User: A glutamate on a helix, next to a strand rich in acidic residues, marks this site on a DUF503 domain-containing protein from Fusobacteriaceae. The binder is an antibody Fv.

Target: MYVAAVKIKIRFVISFSLKDKRMRLRSIKDKFTSKFKTQLTEVELQDNKNFTVLGFSFVTGSYSLAQSIEGKMVAYIEDNCEDEIVDIDSYIEKF

Starting design: VH: EVQLVESGGGLVQPGGSLRLSCAASGFDISKNAMHWVRQAPGKGLEWVASINLKKGWIYYADSVKGRFTISADTSKNTAYLQMNSLRAEDTAVYYCARIPYGSTGRHIDYWGQGTLVTVSS VL: DIQMTQSPSSLSASVGDRVTITCRASQSVWDTLAWYQQKPGKAPKLLIYSARRLQSGVPSRFSGSRSGTDFTLTISSLQPEDFATYYCQQRFGLPETFGQGTKVEIK

Predicted structure:
């Protein structure tokens, strides 16, 4: 069994209120969950108005399938994110 | 195989213009970000400009804003840096660099060989 | 702007030595930091991304770590091909910035 864990680091070009940040992030979270039936969660920088870290994880039976699924999920976030993705940190581990 | 090949450097007088080209092969620039980074002789690295071709976002360092224009022709898989109103302090090796889009890393993973721009009388 | 301060500016070391280079950010850049190696007359080469992740094809003697705004590149046993200049880069904020470089020379 392979576990994939992905963190996506985003820089907002415009300074938001935390309320406006939450609203902006809810859109991408809802779209992602609807598309993949997997939660996209703010895992770090929750109190930062200019940045966020979003995370997701999943399991699969093969390393190559994990890479393929992760690539589709990241591409979807890229296509639907209104702000700059400054880093993606991912890990695929066999258990 | 990923390759980046810069061209268009040379000697130019202050106030002159040059256009640098970065021919890419082994990947599709239209789905990536491209950077220009320069290095003055004997000095460190300085970020100059970025283009996210997927989103159309463009950023410039303050030192070049208004004088340099980053662009691309996706049909030729080539990025460009139009440099106008050149100054002596623009003298550097100019590197083209890729920021890959994928599951891991949003940092420069491939650099071109660089092209030298010399601005002097 | 986020300033990246490397230390030392240069060092002399022998083959087999453990080498440590530090990079300090003037404000938090989280883990959004890369390390590059540059040899004379050549383009930089990526070593470490996301502060700690080893780039594919880079020898395991290279490692990266973070403590707050302090980042460390370590070469556990220096090899002849490791004599070069090393740069850190942050991409968390704009403008993107590099450290001034650390030159590793043969003793």
């Amino acid at each position: 069994m392979y576990v994939a864990a992905v963190k996506i680091k985003i820089r907002f070009v415009i300074s938001f209120s935390l309320k406006d940040k939450r609203m902006r992030l809810r859109s991408i979270k809802d779209k992602f969950t609807s598309k993949f039936k997997t939660q996209l969660t703010e895992v770090e920088l929750q109190d930062n108005k200019n940045f966020t870290v979003l995370g997701f994880s999943f399991v699969t039976g093969s390393y190559s399938l994990a890479q393929s699924i992760e690539g589709k999920m990241v591409a979807y976030i890229e296509d639907n994110c209104e702000d700059e993705i400054v880093d993606i940190d991912s890990y695929i581990e066999k258990f | 195989e990923v390759q980046l090949v810069e061209s268009g450097g040379g000697l130019v007088q202050p106030g002159g213009s040059l256009r640098l080209s970065c021919a890419a092969s082994g990947f599709d620039i239209s789905k990536n970000a491209m950077h220009w980074v320069r290095q003055a002789p004997g000095k460190g690295l300085e970020w100059v400009a970025s283009i996210n071709l997927k989103k159309g976002w463009i950023y410039y360092a303050d030192s070049v804003k208004g004088r340099f224009t980053i662009s691309a022709d996706t049909s030729k898989n080539t990025a460009y840096l139009q440099m106008n109103s050149l100054r002596a302090e623009d003298t550097a090796v100019y590197y083209c660099a890729r920021i890959p889009y994928g599951s891991t890393g949003r940092h420069i993973d491939y650099w071109g060989q660089g092209t030298l721009v010399t601005v002097s009388s | 702007d986020i300033q990246m301060t490397q230390s030392p500016s240069s060092l002399s070391a022998s083959v087999g030595d453990r080498v440590t280079i530090t990079c300090r950010a003037s404000q938090s850049v989280w883990d959004t930091l890369a390390w590059y190696q540059q040899k004379p007359g050549k383009a930089p080469k990526l070593l470490i991304y996301s502060a700690r992740r080893l780039q594919s094809g880079v020898p395991s003697r290279f490692s990266g770590s973070r403590s707050g705004t302090d980042f460390t590149l370590t070469i556990s046993s220096l090899q002849p091909e490791d004599f070069a200049t090393y740069y850190c880069q942050q991409r968390f904020g704009l403008p993107e910035t590099f450290g001034q470089g650390t030159k590793v020379e043969i003793k």

How should I read the results?

Advisor: Every structure and every shift in binding comes from computation, not experiment. Numbering is sequential along each chain. Binder residues carry HC (heavy chain) or LC (light chain); unlabelled residues, like that glutamate, E78, are the target's.

User: Take HC W to R at position 57, HC S to A at position 103 and LC D to S at position 31. HC W57, in CDR-H2, rests on E82, D83 and E84. HC S103 grazes E70, V74, I88 and S90, and LC D31 grazes K9 and D87.

Advisor: The variant ranks worse than the start, which remains the incumbent. No reliable pose emerges to show why.

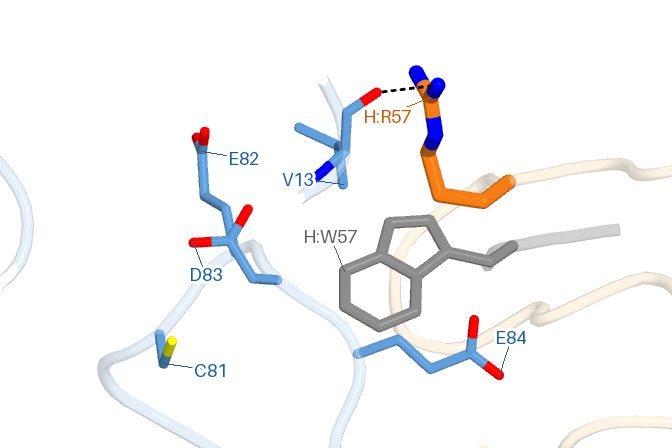
HC W to R at position 57 near E82, D83 and E84, with the old side chain gray, the new orange and target residues blue. Dashes in these pictures mark polar contacts in a single prediction; some don't hold up in repeat predictions, and the text doesn't count them.

User: What about HC G to A at position 105, LC R to Q at position 91 and LC L to Y at position 94? HC G105 pairs backbones with I88. In CDR-L3, LC R91 hydrogen-bonds to R11 and V86, and LC L94 leans on R11.

Advisor: This is a poorer predicted binder, with an uncertain placement. Disturbed backbone bonding is one possible cause.

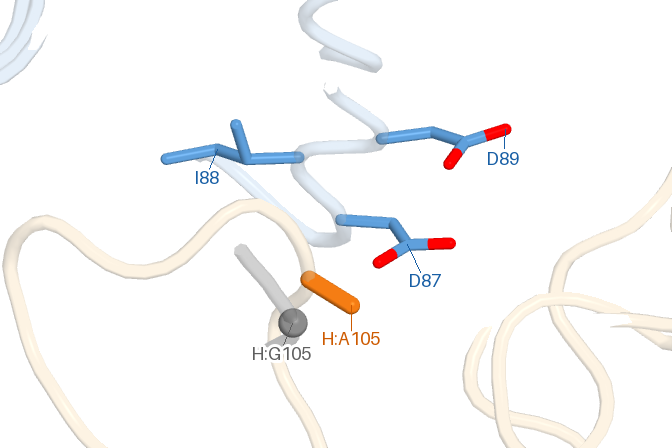
HC G to A at position 105, overlaid on the earlier pose, near D87, I88 and D89.

User: And HC W to Y at position 57 with LC S to R at position 50? The tryptophan covers E82 through E84; the serine bonds to D87 and touches D89.

Advisor: The modelled interaction gets weaker, and the pose is doubtful. Arginine suits those aspartates in charge but may be too bulky.

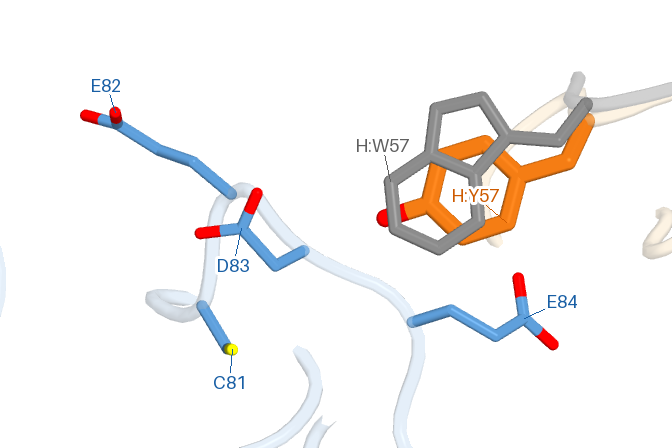
HC W to Y at position 57, overlaid on the earlier pose, near E82, D83 and E84.

User: Consider HC T to R at position 104 and LC W to Y at position 30. The threonine brushes I88 and S90; the tryptophan bonds to E44 and lies against L45.

Advisor: It ranks about the same, so the incumbent stays. HC R104 hydrogen-bonds to S90, while LC Y30 keeps L45 but loses E44. Gain and loss may cancel.

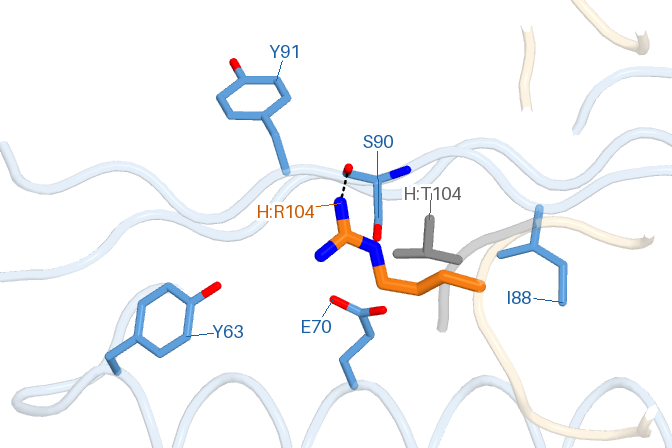
HC T to R at position 104 near I88, S90 and Y91.

User: Try HC Y to R at position 101, HC R to Y at position 106 and LC F to L at position 92. HC Y101 touches E78. HC R106 forms a salt bridge with E78 and lies along I85 through I88. LC F92 contacts R11, L45 and F51.

Advisor: The modelled interaction gets stronger, making this the incumbent. HC R101 still touches E78, and adds a salt bridge to E84 and a bond to I85's backbone. HC Y106 hydrogen-bonds to E78 while covering the strand, and LC L92 gives up only L45. The CDR-H3 exchange plausibly places charge and ring more usefully, though no mutation is isolated.

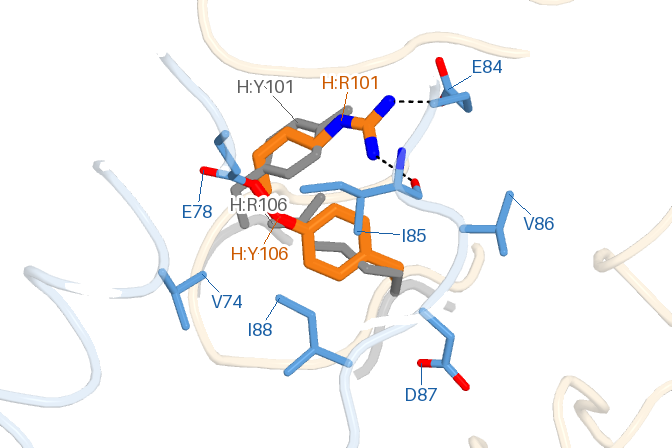
HC R to Y at position 106 and Y to R at position 101 near E78 and E84 through I88.

User: What of LC W to F at position 30 alone? This CDR-L1 tryptophan now sits against K7, K9, E44 and V53, bonding to E44.

Advisor: A better predicted binder results and takes over. Phenylalanine keeps all those neighbors without the hydrogen bond, suggesting that a compact nonpolar ring fits this patch better.

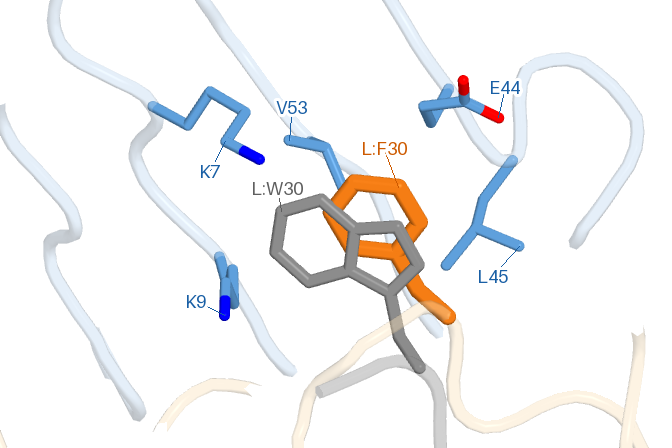
LC W to F at position 30 near K7, K9, E44 and V53.

User: Suppose HC Y to D at position 106, LC T to E at position 32 and LC L to Y at position 94. The old residues touch E78 and the strand, K9, and R11, respectively.

Advisor: That ranks far worse, with no dependable pose. Added negative charge probably meets repulsion from this acidic surface.

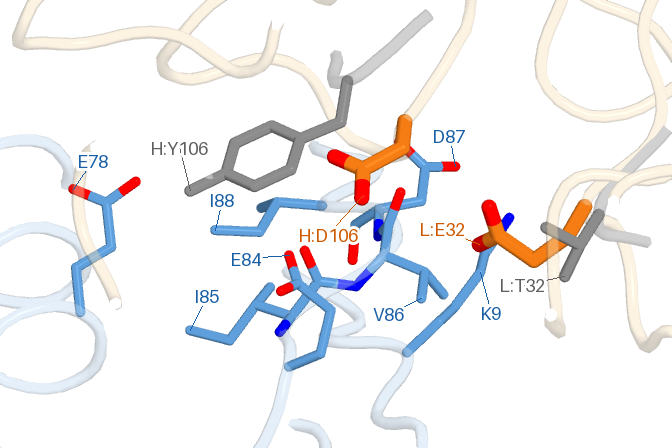
HC Y to D at position 106 and LC T to E at position 32, overlaid on the earlier pose, near K9, E78 and D87.

User: How about HC T to P at position 104 and LC R to K at position 52? The threonine skims I88; the arginine has no lasting contact.

Advisor: This variant ranks better and becomes the incumbent. Neither new residue touches much, but HC S103 gains V74 and a bond to S90, and LC R53 settles against D89. Proline may steady CDR-H3, although the lysine could contribute.

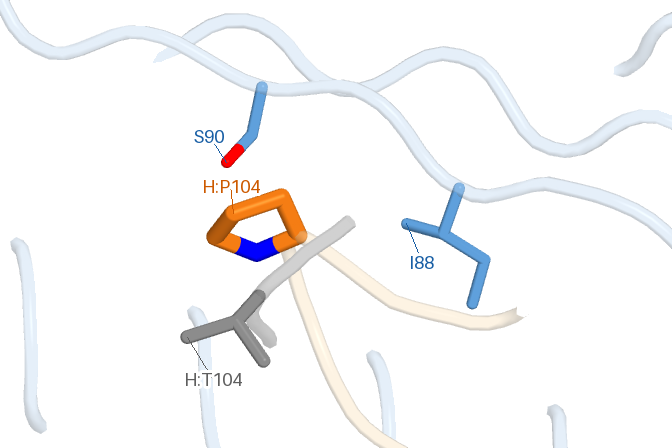
HC T to P at position 104 near I88 and S90.

User: Take HC Y to R at position 106, LC S to G at position 50 and LC L to V at position 94. The tyrosine spans E78 and the strand, the serine meets D87 and D89, and the leucine meets R11.

Advisor: The modelled interaction gets much weaker, with no trustworthy pose. Losing the ring, the serine's hydroxyl and some leucine bulk could each cost something.

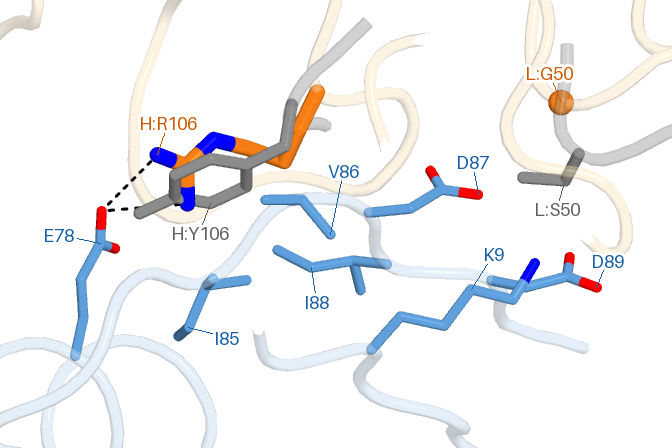
HC Y to R at position 106 and LC S to G at position 50 near E78, D87 and D89.

User: And HC Y to F at position 106 with LC L to R at position 92? The tyrosine bonds to E78; the leucine touches F51 and bonds to R11 through its backbone.

Advisor: It is a much poorer predicted binder, and its placement is unresolved. Phenylalanine lacks the hydroxyl for E78, and arginine may be unwelcome beside R11.

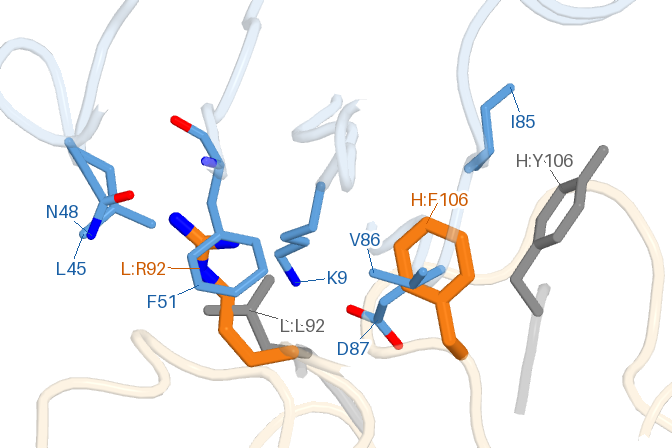
HC Y to F at position 106 and LC L to R at position 92, overlaid on the earlier pose, near F51 and I85 through D87.

User: From those same contacts, what about HC Y to R at position 106 with LC L to D at position 92?

Advisor: The pair ranks far worse, again without a credible pose. HC R106 is compatible with the starting pose, so the fault may lie in putting aspartate against F51, or in having arginines at both HC positions 101 and 106.

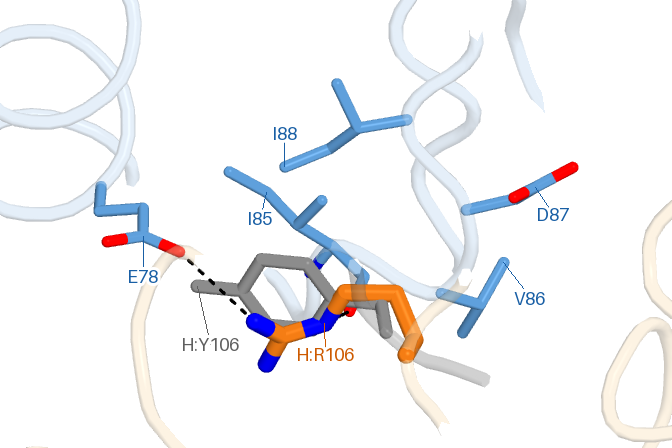
HC Y to R at position 106 near E78 and I85 through I88.

User: Consider HC W to Y at position 57 and LC L to F at position 92. The tryptophan covers V13 and E82 through E84; the leucine meets R11 and F51.

Advisor: Here the modelled interaction gets weaker. HC Y57 keeps V13 and E84 and bonds to E82's backbone, while LC F92 regains L45. CDR-H3 loses hydrogen bonds to E78, I88 and S90, which may outweigh those gains.

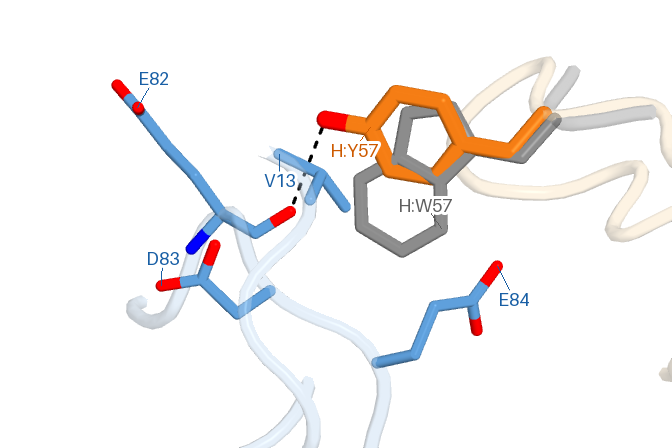
HC W to Y at position 57 near V13 and E82 through E84.

User: What does HC Y to N at position 106 do alone, replacing the ring between E78 and the strand?

Advisor: It gives a far poorer predicted binder. Asparagine bonds to I85's backbone and touches D87 and I88, but misses E78. HC S103 also loses E70, V74 and S90. Tyrosine's reach and bulk seem to support the surrounding loop.

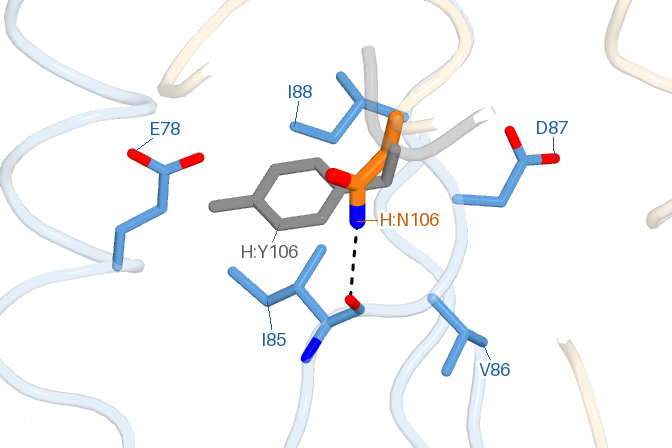
HC Y to N at position 106 near E78 and I85 through I88.

User: And HC G to L at position 102? The glycine's backbone bonds to E78.

Advisor: The variant ranks far worse. Leucine lies on V74 and A75, but the backbone bond disappears, as does the packing of HC S103 on V74 and HC Y106 on E78. The side chain probably pushes the loop out of place.

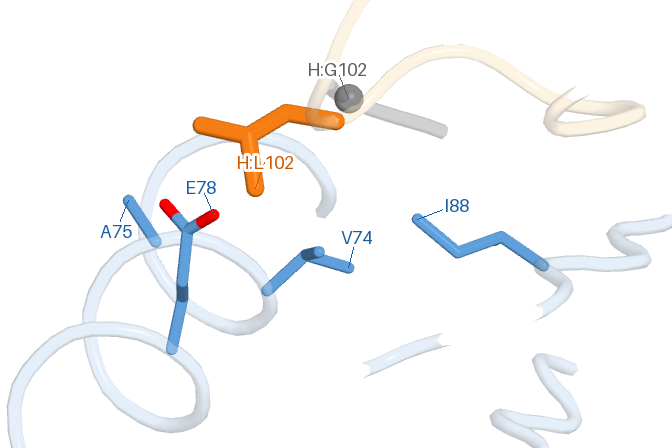
HC G to L at position 102 near V74, A75 and E78.

User: Try HC W to S at position 57 and LC T to V at position 32. The tryptophan rests on V13 and E82 through E84, the threonine on D87.

Advisor: The modelled interaction gets stronger, giving a new incumbent. HC S57 and HC N52 hydrogen-bond to E84, HC R101 bridges to it, and HC K55 bridges to E78. LC V32 touches K9 and D87. HC G102 and HC G105 lose their backbone bonds, so these appear dispensable. Removing the ring may let polar groups gather around E84, but valine could share the credit.

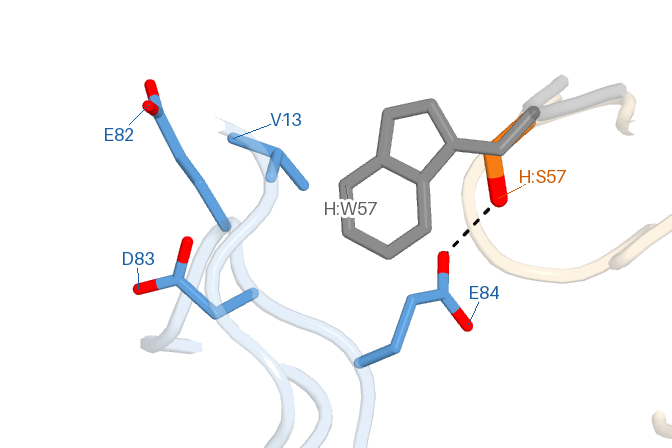
HC W to S at position 57 near V13 and E82 through E84.

User: Which design comes out best, and what does this target want?

Advisor: That incumbent, which ranks far better than the start and has a confidently predicted interface.

Final design: VH: EVQLVESGGGLVQPGGSLRLSCAASGFDISKNAMHWVRQAPGKGLEWVASINLKKGSIYYADSVKGRFTISADTSKNTAYLQMNSLRAEDTAVYYCARIPRGSPGYHIDYWGQGTLVTVSS VL: DIQMTQSPSSLSASVGDRVTITCRASQSVFDVLAWYQQKPGKAPKLLIYSAKRLQSGVPSRFSGSRSGTDFTLTISSLQPEDFATYYCQQRLGLPETFGQGTKVEIK

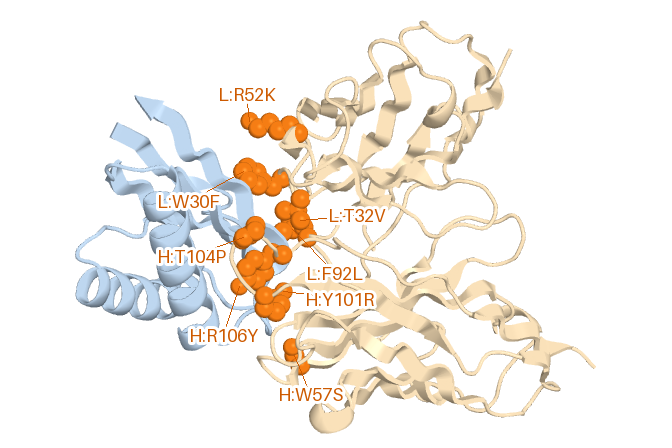
The final complex, with the target pale blue, the binder pale orange and side chains that differ from the start as orange spheres.

The predictions favor positive charges and hydrogen-bond donors around E78, D79 and E84, supplied by HC N52, K54, K55, S57 and R101. They most clearly favor tyrosine at HC position 106, spanning helix and strand, glycine at HC position 102, and phenylalanine at LC position 30, against K9, E44 and V53.

LC S50 and R53 hold D87 and D89, LC R91 bonds to R11 and V86, and LC L92 and L94 offer nonpolar surfaces to F51 and R11. These choices, like HC P104, LC V32 and LC K52, are never tested singly.

The predictions argue against a short side chain at HC position 106, bulk at HC position 102 and, less certainly, added acids facing the strand or charges at LC position 92.